The target is a TerB family tellurite resistance protein from Olleya.

Target sequence: MSNSTNLQQQLYQNLGKLFYAIAMSDGVVENSEIEALKKAVHNLWNNSKDAVVMVDAFHWLNDDREYTSEQCFKSFTQFKKANQDLFSEEIKKKIKDTAIAIASSFAKTNKSELLLLAKLEIELNKD

Starting minibinder: EEDFFERIAELPKKDGEHTEDPEEALIIIMESLADILNDSEEQERLEKFLEKRVEDYPDDDGDEPYRIFKELLSVIKLIVAVLRKKEAKKKQ

This is the structural model for those sequences.
Amino acid sequence: MSNSTNLQQQLYQNLGKLFYAIAMSDGVVENSEIEALKKAVHNLWNNSKDAVVMVDAFHWLNDDREYTSEQCFKSFTQFKKANQDLFSEEIKKKIKDTAIAIASSFAKTNKSELLLLAKLEIELNKD
Amino acid sequence: EEDFFERIAELPKKDGEHTEDPEEALIIIMESLADILNDSEEQERLEKFLEKRVEDYPDDDGDEPYRIFKELLSVIKLIVAVLRKKEAKKKQ
């Protein structure tokens, strides 16, 4: 119930939104993308209790299907804009590495995915 | 072909003069490039072109058009990393 714990949970929830947006970019979430996220949480985010919140948010969005890829991405960018201090260079690198892992989890290429990755890079370069 | 390189050269020469947001201009460029980036030869040509432009005009000059090329280069490197990994998976 400390403020830092709450902000970390919000960070991971919003990362779940981002990674769902990437996975849902062409309208279909592949099982390989889900497994890539779980592997990244384990390997890059230390599989901490708080980082598992990221996977929980992803699954909730995927089960719910009420929100589009664009809505989820916009929600993430609004959170980042409001909380720029949470996005250290280390966190940004982990975000990009995770995005790469999800996007490259299968061989098929789609434009929506490439454009979303471009938007992500531009957003993270804003500070 | 050189159309998309000419489109890069047609970017606003001064930020804010022709568009409300230089980042919107970058997204429009990326929409035009997405079809071309499926070809690995074009990926390399674009990356080398942008690297040369950034090298010839380093950031310390403060020129706004070269900031756009530096940002575009970072975007292209991210996308190419993904495309190369997808290509490796096709060989399995």
């Amino acid at each position: 119930m400390s403020n830092s714990t709450n902000l970390q949970q919000q960070l991971y929830q919003n990362l779940g939104k981002l990674f769902y947006a990437i996975a849902m970019s062409d309208g279909v979430v592949e099982n390989s993308e889900i497994e890539a996220l779980k592997k990244a949480v384990h390997n890059l985010w230390n599989n901490s209790k708080d980082a598992v919140v990221m996977v929980d948010a992803f699954h909730w969005l995927n089960d719910d299907r009420e929100y589009t890829s664009e809505q989820c991405f916009k929600s993430f960018t609004q959170f980042k804009k409001a909380n720029q201090d949470l996005f250290s260079e280390e966190i940004k690198k982990k975000i990009k590495d995770t995005a790469i892992a999800i996007a490259s989890s299968f061989a098929k290429t789609n434009k929506s995915e490439l454009l979303l990755l471009a938007k992500l890079e531009i957003e993270l370069n804003k500070d | 072909e050189e159309d998309f390189f000419e489109r890069i050269a047609e970017l606003p020469k001064k930020d804010g003069e022709h568009t409300e947001d230089p980042e919107e201009a970058l997204i429009i460029i990326m929409e035009s490039l997405a079809d071309i980036l499926n070809d690995s030869e074009e990926q390399e040509r674009l990356e080398k072109f942008l690297e040369k432009r950034v090298e010839d005009y380093p950031d310390d000059d403060g020129d706004e058009p070269y900031r756009i090329f530096k940002e575009l280069l970072s975007v292209i490197k991210l996308i190419v990393a993904v495309l190369r990994k997808k290509e490796a998976k096709k060989k399995q």

All the structures and outcomes here are computed predictions, and none has been measured in an experiment.

## Candidate 1: L83V

Q: The binder's L83, on helix 4, rests against target T109 and L114. Is L83V favourable for binding?

A: It is predicted to be unfavourable, so the starting design remains the incumbent. Valine makes no lasting contact with the target, probably because it is too short to reach.

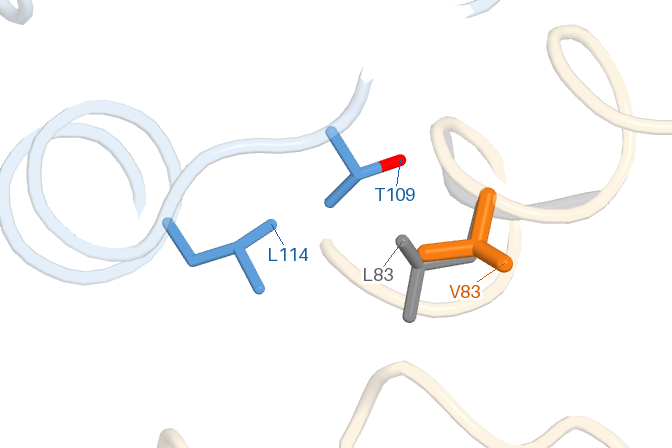
Binder mutation L83V near target T109 and L114, with the old side chain gray, the new one orange and target residues blue. The close-ups each come from a single predicted structure, whose polar contacts are dashed; some don't hold up in repeat predictions, and the text doesn't count them.

## Candidate 2: E23L, L26N, K90R

Q: On binder helix 2, E23 and L26 touch target I122, and E23 forms a salt bridge with target K126. On helix 4, K90 touches target A107. What do E23L, L26N and K90R do to binding?

A: They weaken predicted binding. Both helix 2 positions still touch I122, and R90 gains a hydrogen bond to the A107 backbone, but the salt bridge disappears. Polar asparagine may suit hydrophobic I122 poorly, though no mutation is tested alone here.

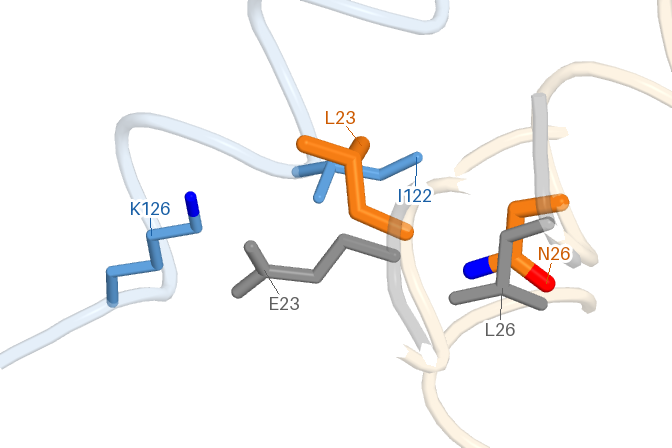
E23L and L26N near target I122 and K126.

## Candidate 3: M30A

Q: M30, on binder helix 2, lies against target A118. Does the M30A variant bind more tightly than the incumbent?

A: No, it is predicted to bind less tightly. Alanine only grazes A118, and binder A34 loses target K111. The long methionine probably fills space that the small A118 leaves open.

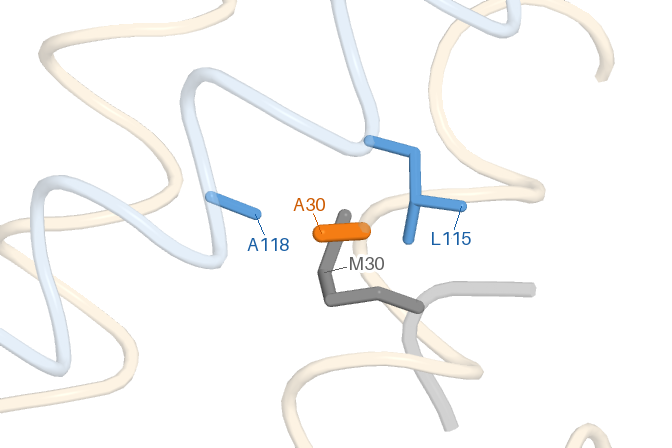
M30A beside target L115 and A118.

## Candidate 4: A34I

Q: A34, on binder helix 2, touches target K111. Would an A34I variant lose grip?

A: No, its grip is predicted to tighten, and it becomes the incumbent. Isoleucine keeps K111 and also reaches target L114 and L115, likely burying hydrophobic surface that alanine leaves exposed.

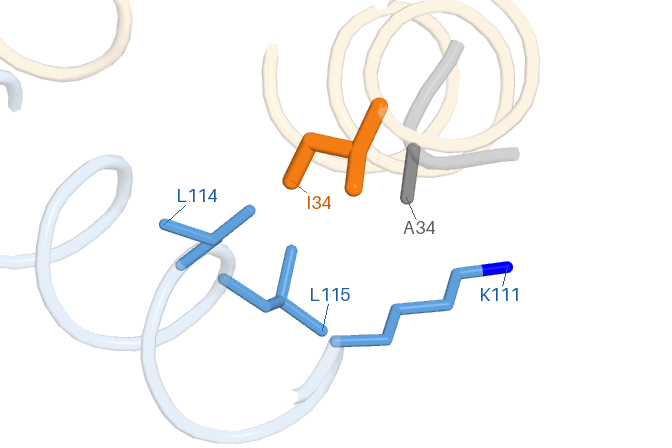
A34I with target K111, L114 and L115.

## Candidate 5: L78F, K86F, K89F

Q: On binder helix 4, L78 touches target K96, I100, L117 and E121, while K89 lies along target S104 to A107. Binder K86 hydrogen-bonds to the target backbone at A103, F106 and K108 and forms a salt bridge with E113. Are L78F, K86F and K89F favourable together?

A: The prediction is unfavourable. F78 keeps the same partners, but F89 retains only A107, and F86 sits against the target loop without hydrogen bonds or a salt bridge. Losing lysine's polar interactions is a plausible cause.

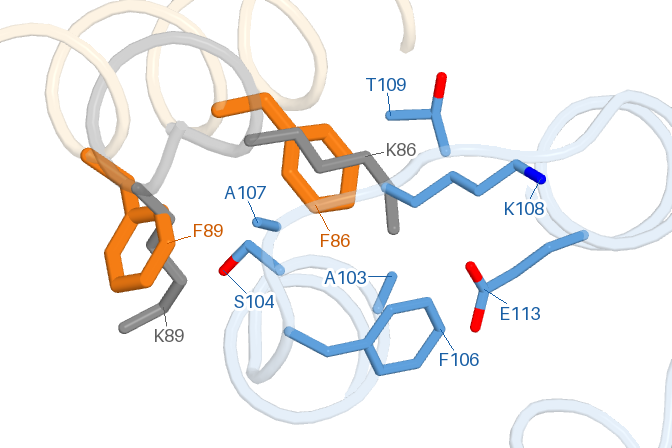
K86F and K89F near target A103, F106, A107, K108 and E113.

## Candidate 6: E23D, K85M, K89R

Q: Binder E23 pairs with target K126, K85 on helix 4 touches target I100 and S104, and K89 follows the target loop. What do E23D, K85M and K89R do to binding?

A: Nothing notable; predicted binding holds steady. D23 keeps the salt bridge, M85 loses I100, and R89 hydrogen-bonds to the backbone of target S104 and S105. Gains and losses may cancel, and the incumbent stays.

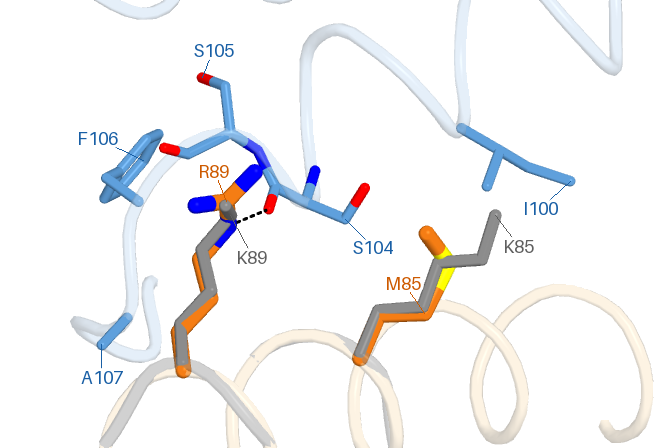
K89R and K85M with target I100 and S104 to A107.

## Candidate 7: A81I

Q: A81, on binder helix 4, has no stable contact with the target. Does A81I make binding tighter?

A: No, modelled binding is about as tight as before. Isoleucine reaches target I100, while binder K89 loses target S104. An added hydrophobic contact does not always bring a gain.

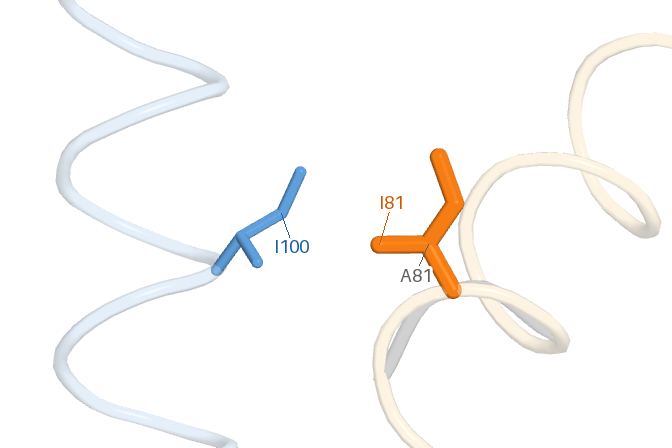
A81I next to target I100.

## Candidate 8: P12A, D15A, K90R

Q: P12 and D15, on binder helix 1, make no lasting target contact, while K90 touches target A107. Would a variant with P12A, D15A and K90R lose grip?

A: No, its computed grip tightens, and all three mutations join A34I in the incumbent. R90 adds a hydrogen bond to the A107 backbone. The alanines stay off the interface but may stabilise helix 1, since alanine suits a helix better than proline or aspartate does. Either effect could contribute.

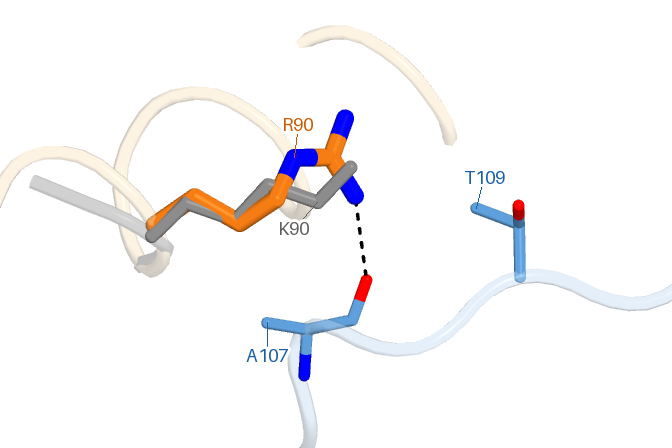
K90R near target A107 and T109.

## Candidate 9: K85M, K86Q, K89I

Q: Binder K85 touches target I100 and S104, K86 bonds to the target backbone and E113, and K89 covers target S105 to A107. Is combining K85M, K86Q and K89I favourable?

A: It is unfavourable in the model. M85 keeps its partners, and I89 loses S105. Q86 hydrogen-bonds to target A103, K108 and T109 but gives up F106 and the E113 salt bridge. The missing charge at 86 is a likely contributor.

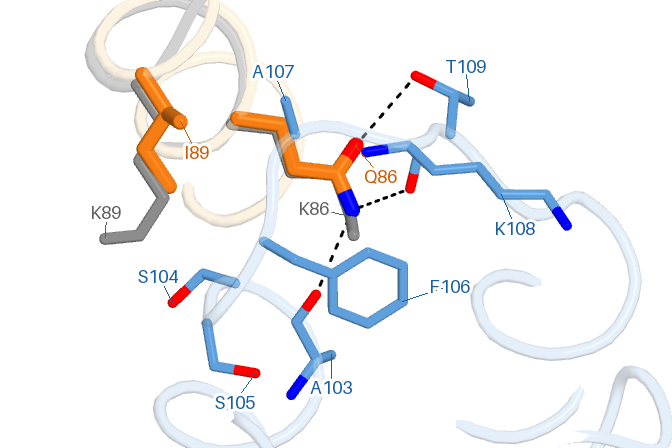
K86Q and K89I along target A103 to T109.

## Candidate 10: E23S, L26Y, I79T

Q: Binder E23 and L26 meet target I122, with E23 also bridging to target K126. I79, on binder helix 4, touches target L114. What do E23S, L26Y and I79T do to binding?

A: They weaken predicted binding sharply. Y26 and T79 keep their partners, but S23 loses the bridge and hardly reaches I122. Binder M30 also loses target A118, and I34 loses target L114 and L115. Bulky tyrosine or polar threonine may be unsettling the hydrophobic centre of the interface.

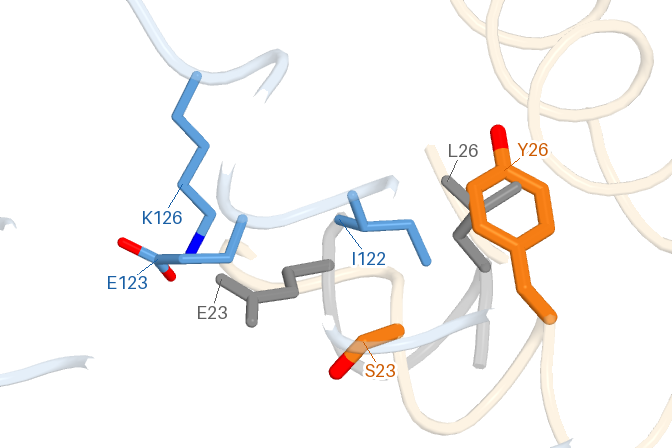
E23S and L26Y near target I122, E123 and K126.

## Candidate 11: E71Q

Q: E71, on binder helix 4, has no regular partner on the target. Does the E71Q variant bind more tightly than the incumbent?

A: No, it is expected to bind about as tightly. Glutamine finds no partner either, which probably explains why removing the charge matters little.

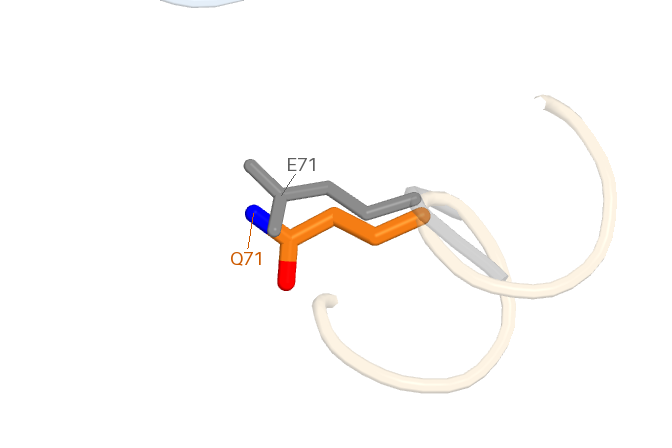
E71Q, with no target residue close enough to draw.

## Candidate 12: L11M, E31D, K89L

Q: L11, on binder helix 1, is off the interface. E31, on helix 2, touches target L115 and has a backbone hydrogen bond with target K111, while K89 covers target S105 to A107. Would L11M, E31D and K89L loosen the grip?

A: No, the predicted grip stays about the same. M11 remains out of contact, D31 adds a salt bridge to K111, and L89 loses S105. These changes may be small or may offset one another.

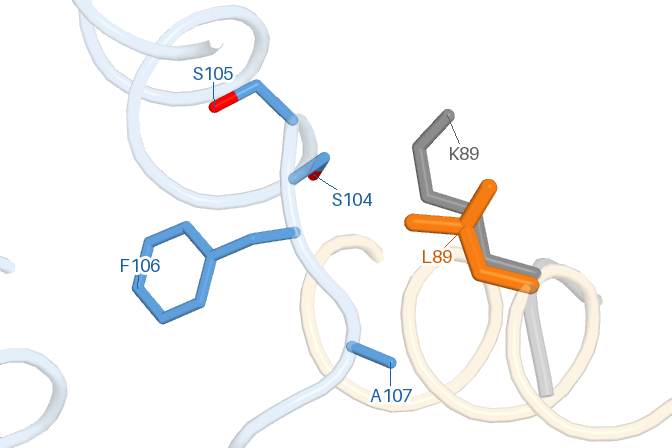
K89L beside target S104 to A107.

## Candidate 13: E71Q, I79L, K89L

Q: Binder E71 lacks a stable target contact, I79 touches target L114, and K89 lies on the target loop. Are E71Q, I79L and K89L favourable or unfavourable?

A: Neither; they look neutral in the prediction. Q71 stays unengaged, L79 adds target L117, and L89 keeps the loop contacts. Elsewhere, binder M30 and S74 lose their packing against target A118 and E121, respectively. Leucine seems an adequate substitute at both 79 and 89.

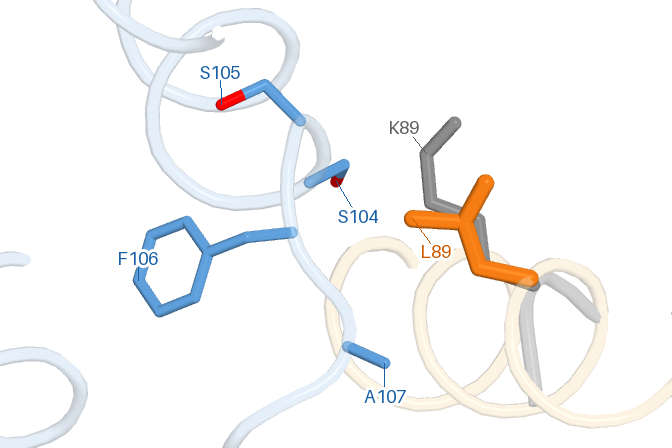
K89L against target S104, S105, F106 and A107.

## Candidate 14: E23D

Q: Binder E23 touches target I122 and pairs with K126, but also sits near the target's negatively charged E123. What does E23D alone do to binding?

A: Computed binding holds steady. Aspartate keeps I122 and the salt bridge while avoiding the close approach to E123, which suggests that any repulsion there is minor.

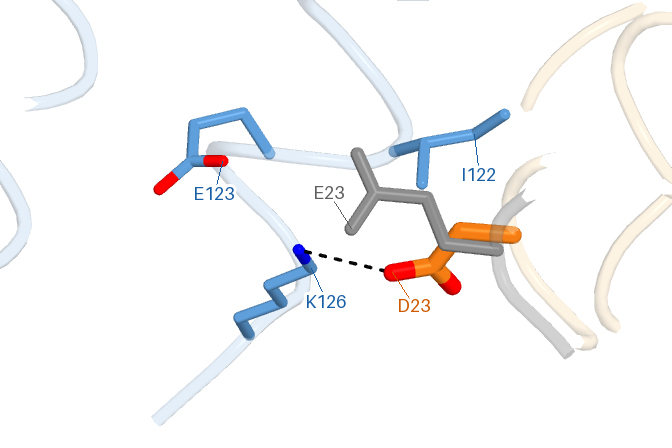
E23D with target I122, E123 and K126.

## Candidate 15: E23R

Q: E23R reverses the binder's charge beside target I122, E123 and K126. Does this variant bind more tightly?

A: No, predicted affinity is about unchanged. Arginine lies against I122 and K126 with no salt bridge. The bridge therefore appears dispensable, at least when a long side chain supplies packing.

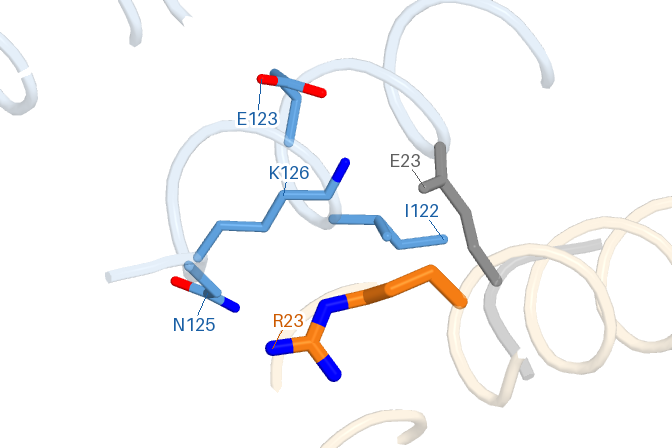
E23R near target I122, E123, N125 and K126.

## Candidate 16: L26E, E31D, L78R

Q: Binder L26 touches target I122, E31 meets target K111 and L115, and L78 rests on target I100 and L117. Would a variant with L26E, E31D and L78R lose grip?

A: Yes, its grip is expected to loosen. D31 and R78 gain salt bridges to target K111 and E121, respectively, but E26 only brushes I122. R78 also leaves L117 and approaches the target's positive K96. Placing charges against hydrophobic surface probably costs more than the bridges return.

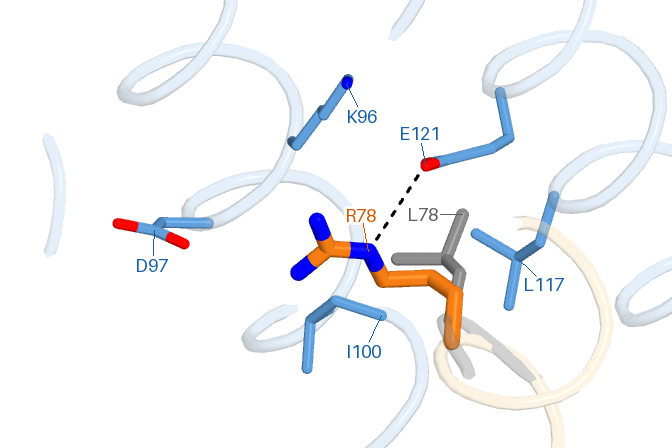
L78R among target K96, D97, I100, L117 and E121.

## Candidate 17: E23D, L26A, V75A

Q: Binder E23 and L26 touch target I122, and V75, on helix 4, touches target A118 and E121. Is shortening them with E23D, L26A and V75A favourable?

A: It is predicted to be neutral. D23 keeps the bridge to target K126, A75 keeps its partners, and A26 scarcely meets I122. The leucine at 26 thus seems inessential, hinting that any penalty from other replacements there comes from added polarity or bulk.

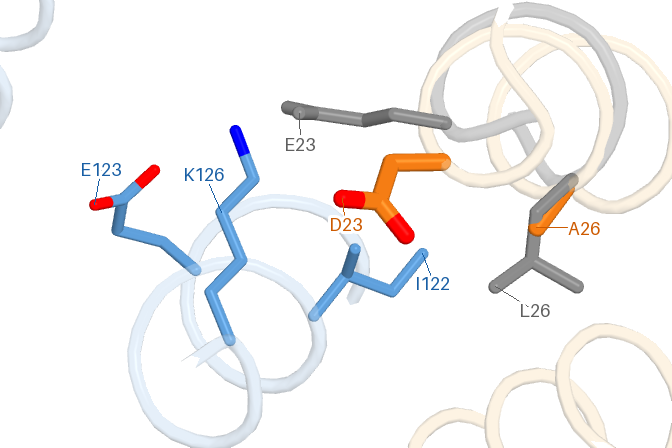
E23D and L26A near target I122, E123 and K126.

## Candidate 18: K86H

Q: Binder K86 hydrogen-bonds to the backbone of target A103, F106 and K108 and pairs with E113. What does K86H alone do to binding?

A: It weakens modelled binding. Histidine keeps the bonds to A103 and F106 but loses K108 and the salt bridge, and binder R90 loses its hydrogen bond to target A107. Lysine's reach and positive charge appear to matter, consistent with the candidates carrying phenylalanine or glutamine here.

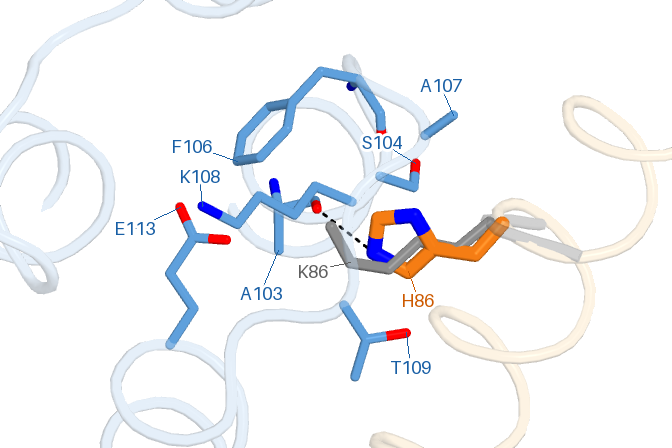
K86H with target A103, F106, A107, K108 and E113.

## Candidate 19: E23F, V82W, K89V

Q: V82, on binder helix 4, nestles among target I100, A103 and L117. Binder E23 meets target I122 and K126, and K89 covers target S105 to A107. Do E23F, V82W and K89V give tighter binding?

A: No, the prediction is far worse. The binder cannot be placed reliably on the target, so there are no contacts to explain the result. Tryptophan may be too large for valine's space, but that is conjecture.

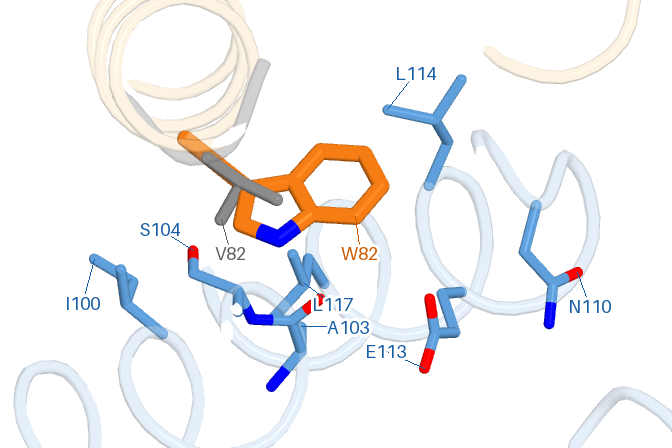
V82W among target I100, A103, S104, E113, L114 and L117.

## The final design

The best design is candidate 8, which carries P12A, D15A, A34I and K90R. It is predicted to bind far better than the starting design, and its interface is modelled with confidence.

Final sequence: EEDFFERIAELAKKAGEHTEDPEEALIIIMESLIDILNDSEEQERLEKFLEKRVEDYPDDDGDEPYRIFKELLSVIKLIVAVLRKKEAKRKQ

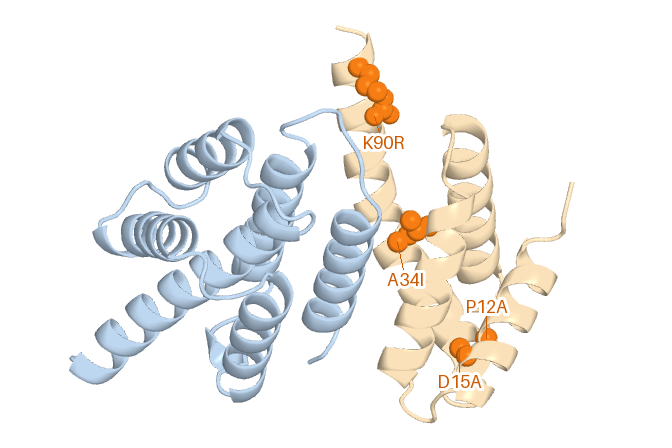
The final complex, with the target pale blue, the binder pale orange and the side chains that differ from the start as orange spheres.

## What this target wants from a binder

The predictions favour hydrophobic side chains on binder helices 2 and 4 that are long enough to reach target L114, L115 and A118. Single mutations support methionine over alanine at 30, isoleucine over alanine at 34, and leucine over valine at 83. Binder L78, I79 and V82 extend this surface towards target I100 and L117, although the evidence for them comes from combined mutations.

At the target loop from S105 to T109, the predictions favour lysine at binder position 86, where it reaches both the backbone and target E113. Arginine at 90 and alanines at 12 and 15 help as a group. Binder positions 23, 71, 81 and 89 tolerate some substitution with no predicted gain.

The changes to avoid are shortening binder residues 30, 34 or 83 and giving up the long, charged side chain at 86. With less certainty, the predictions also discourage polar or charged residues at 26, 78 and 79, and a bulky ring at 82.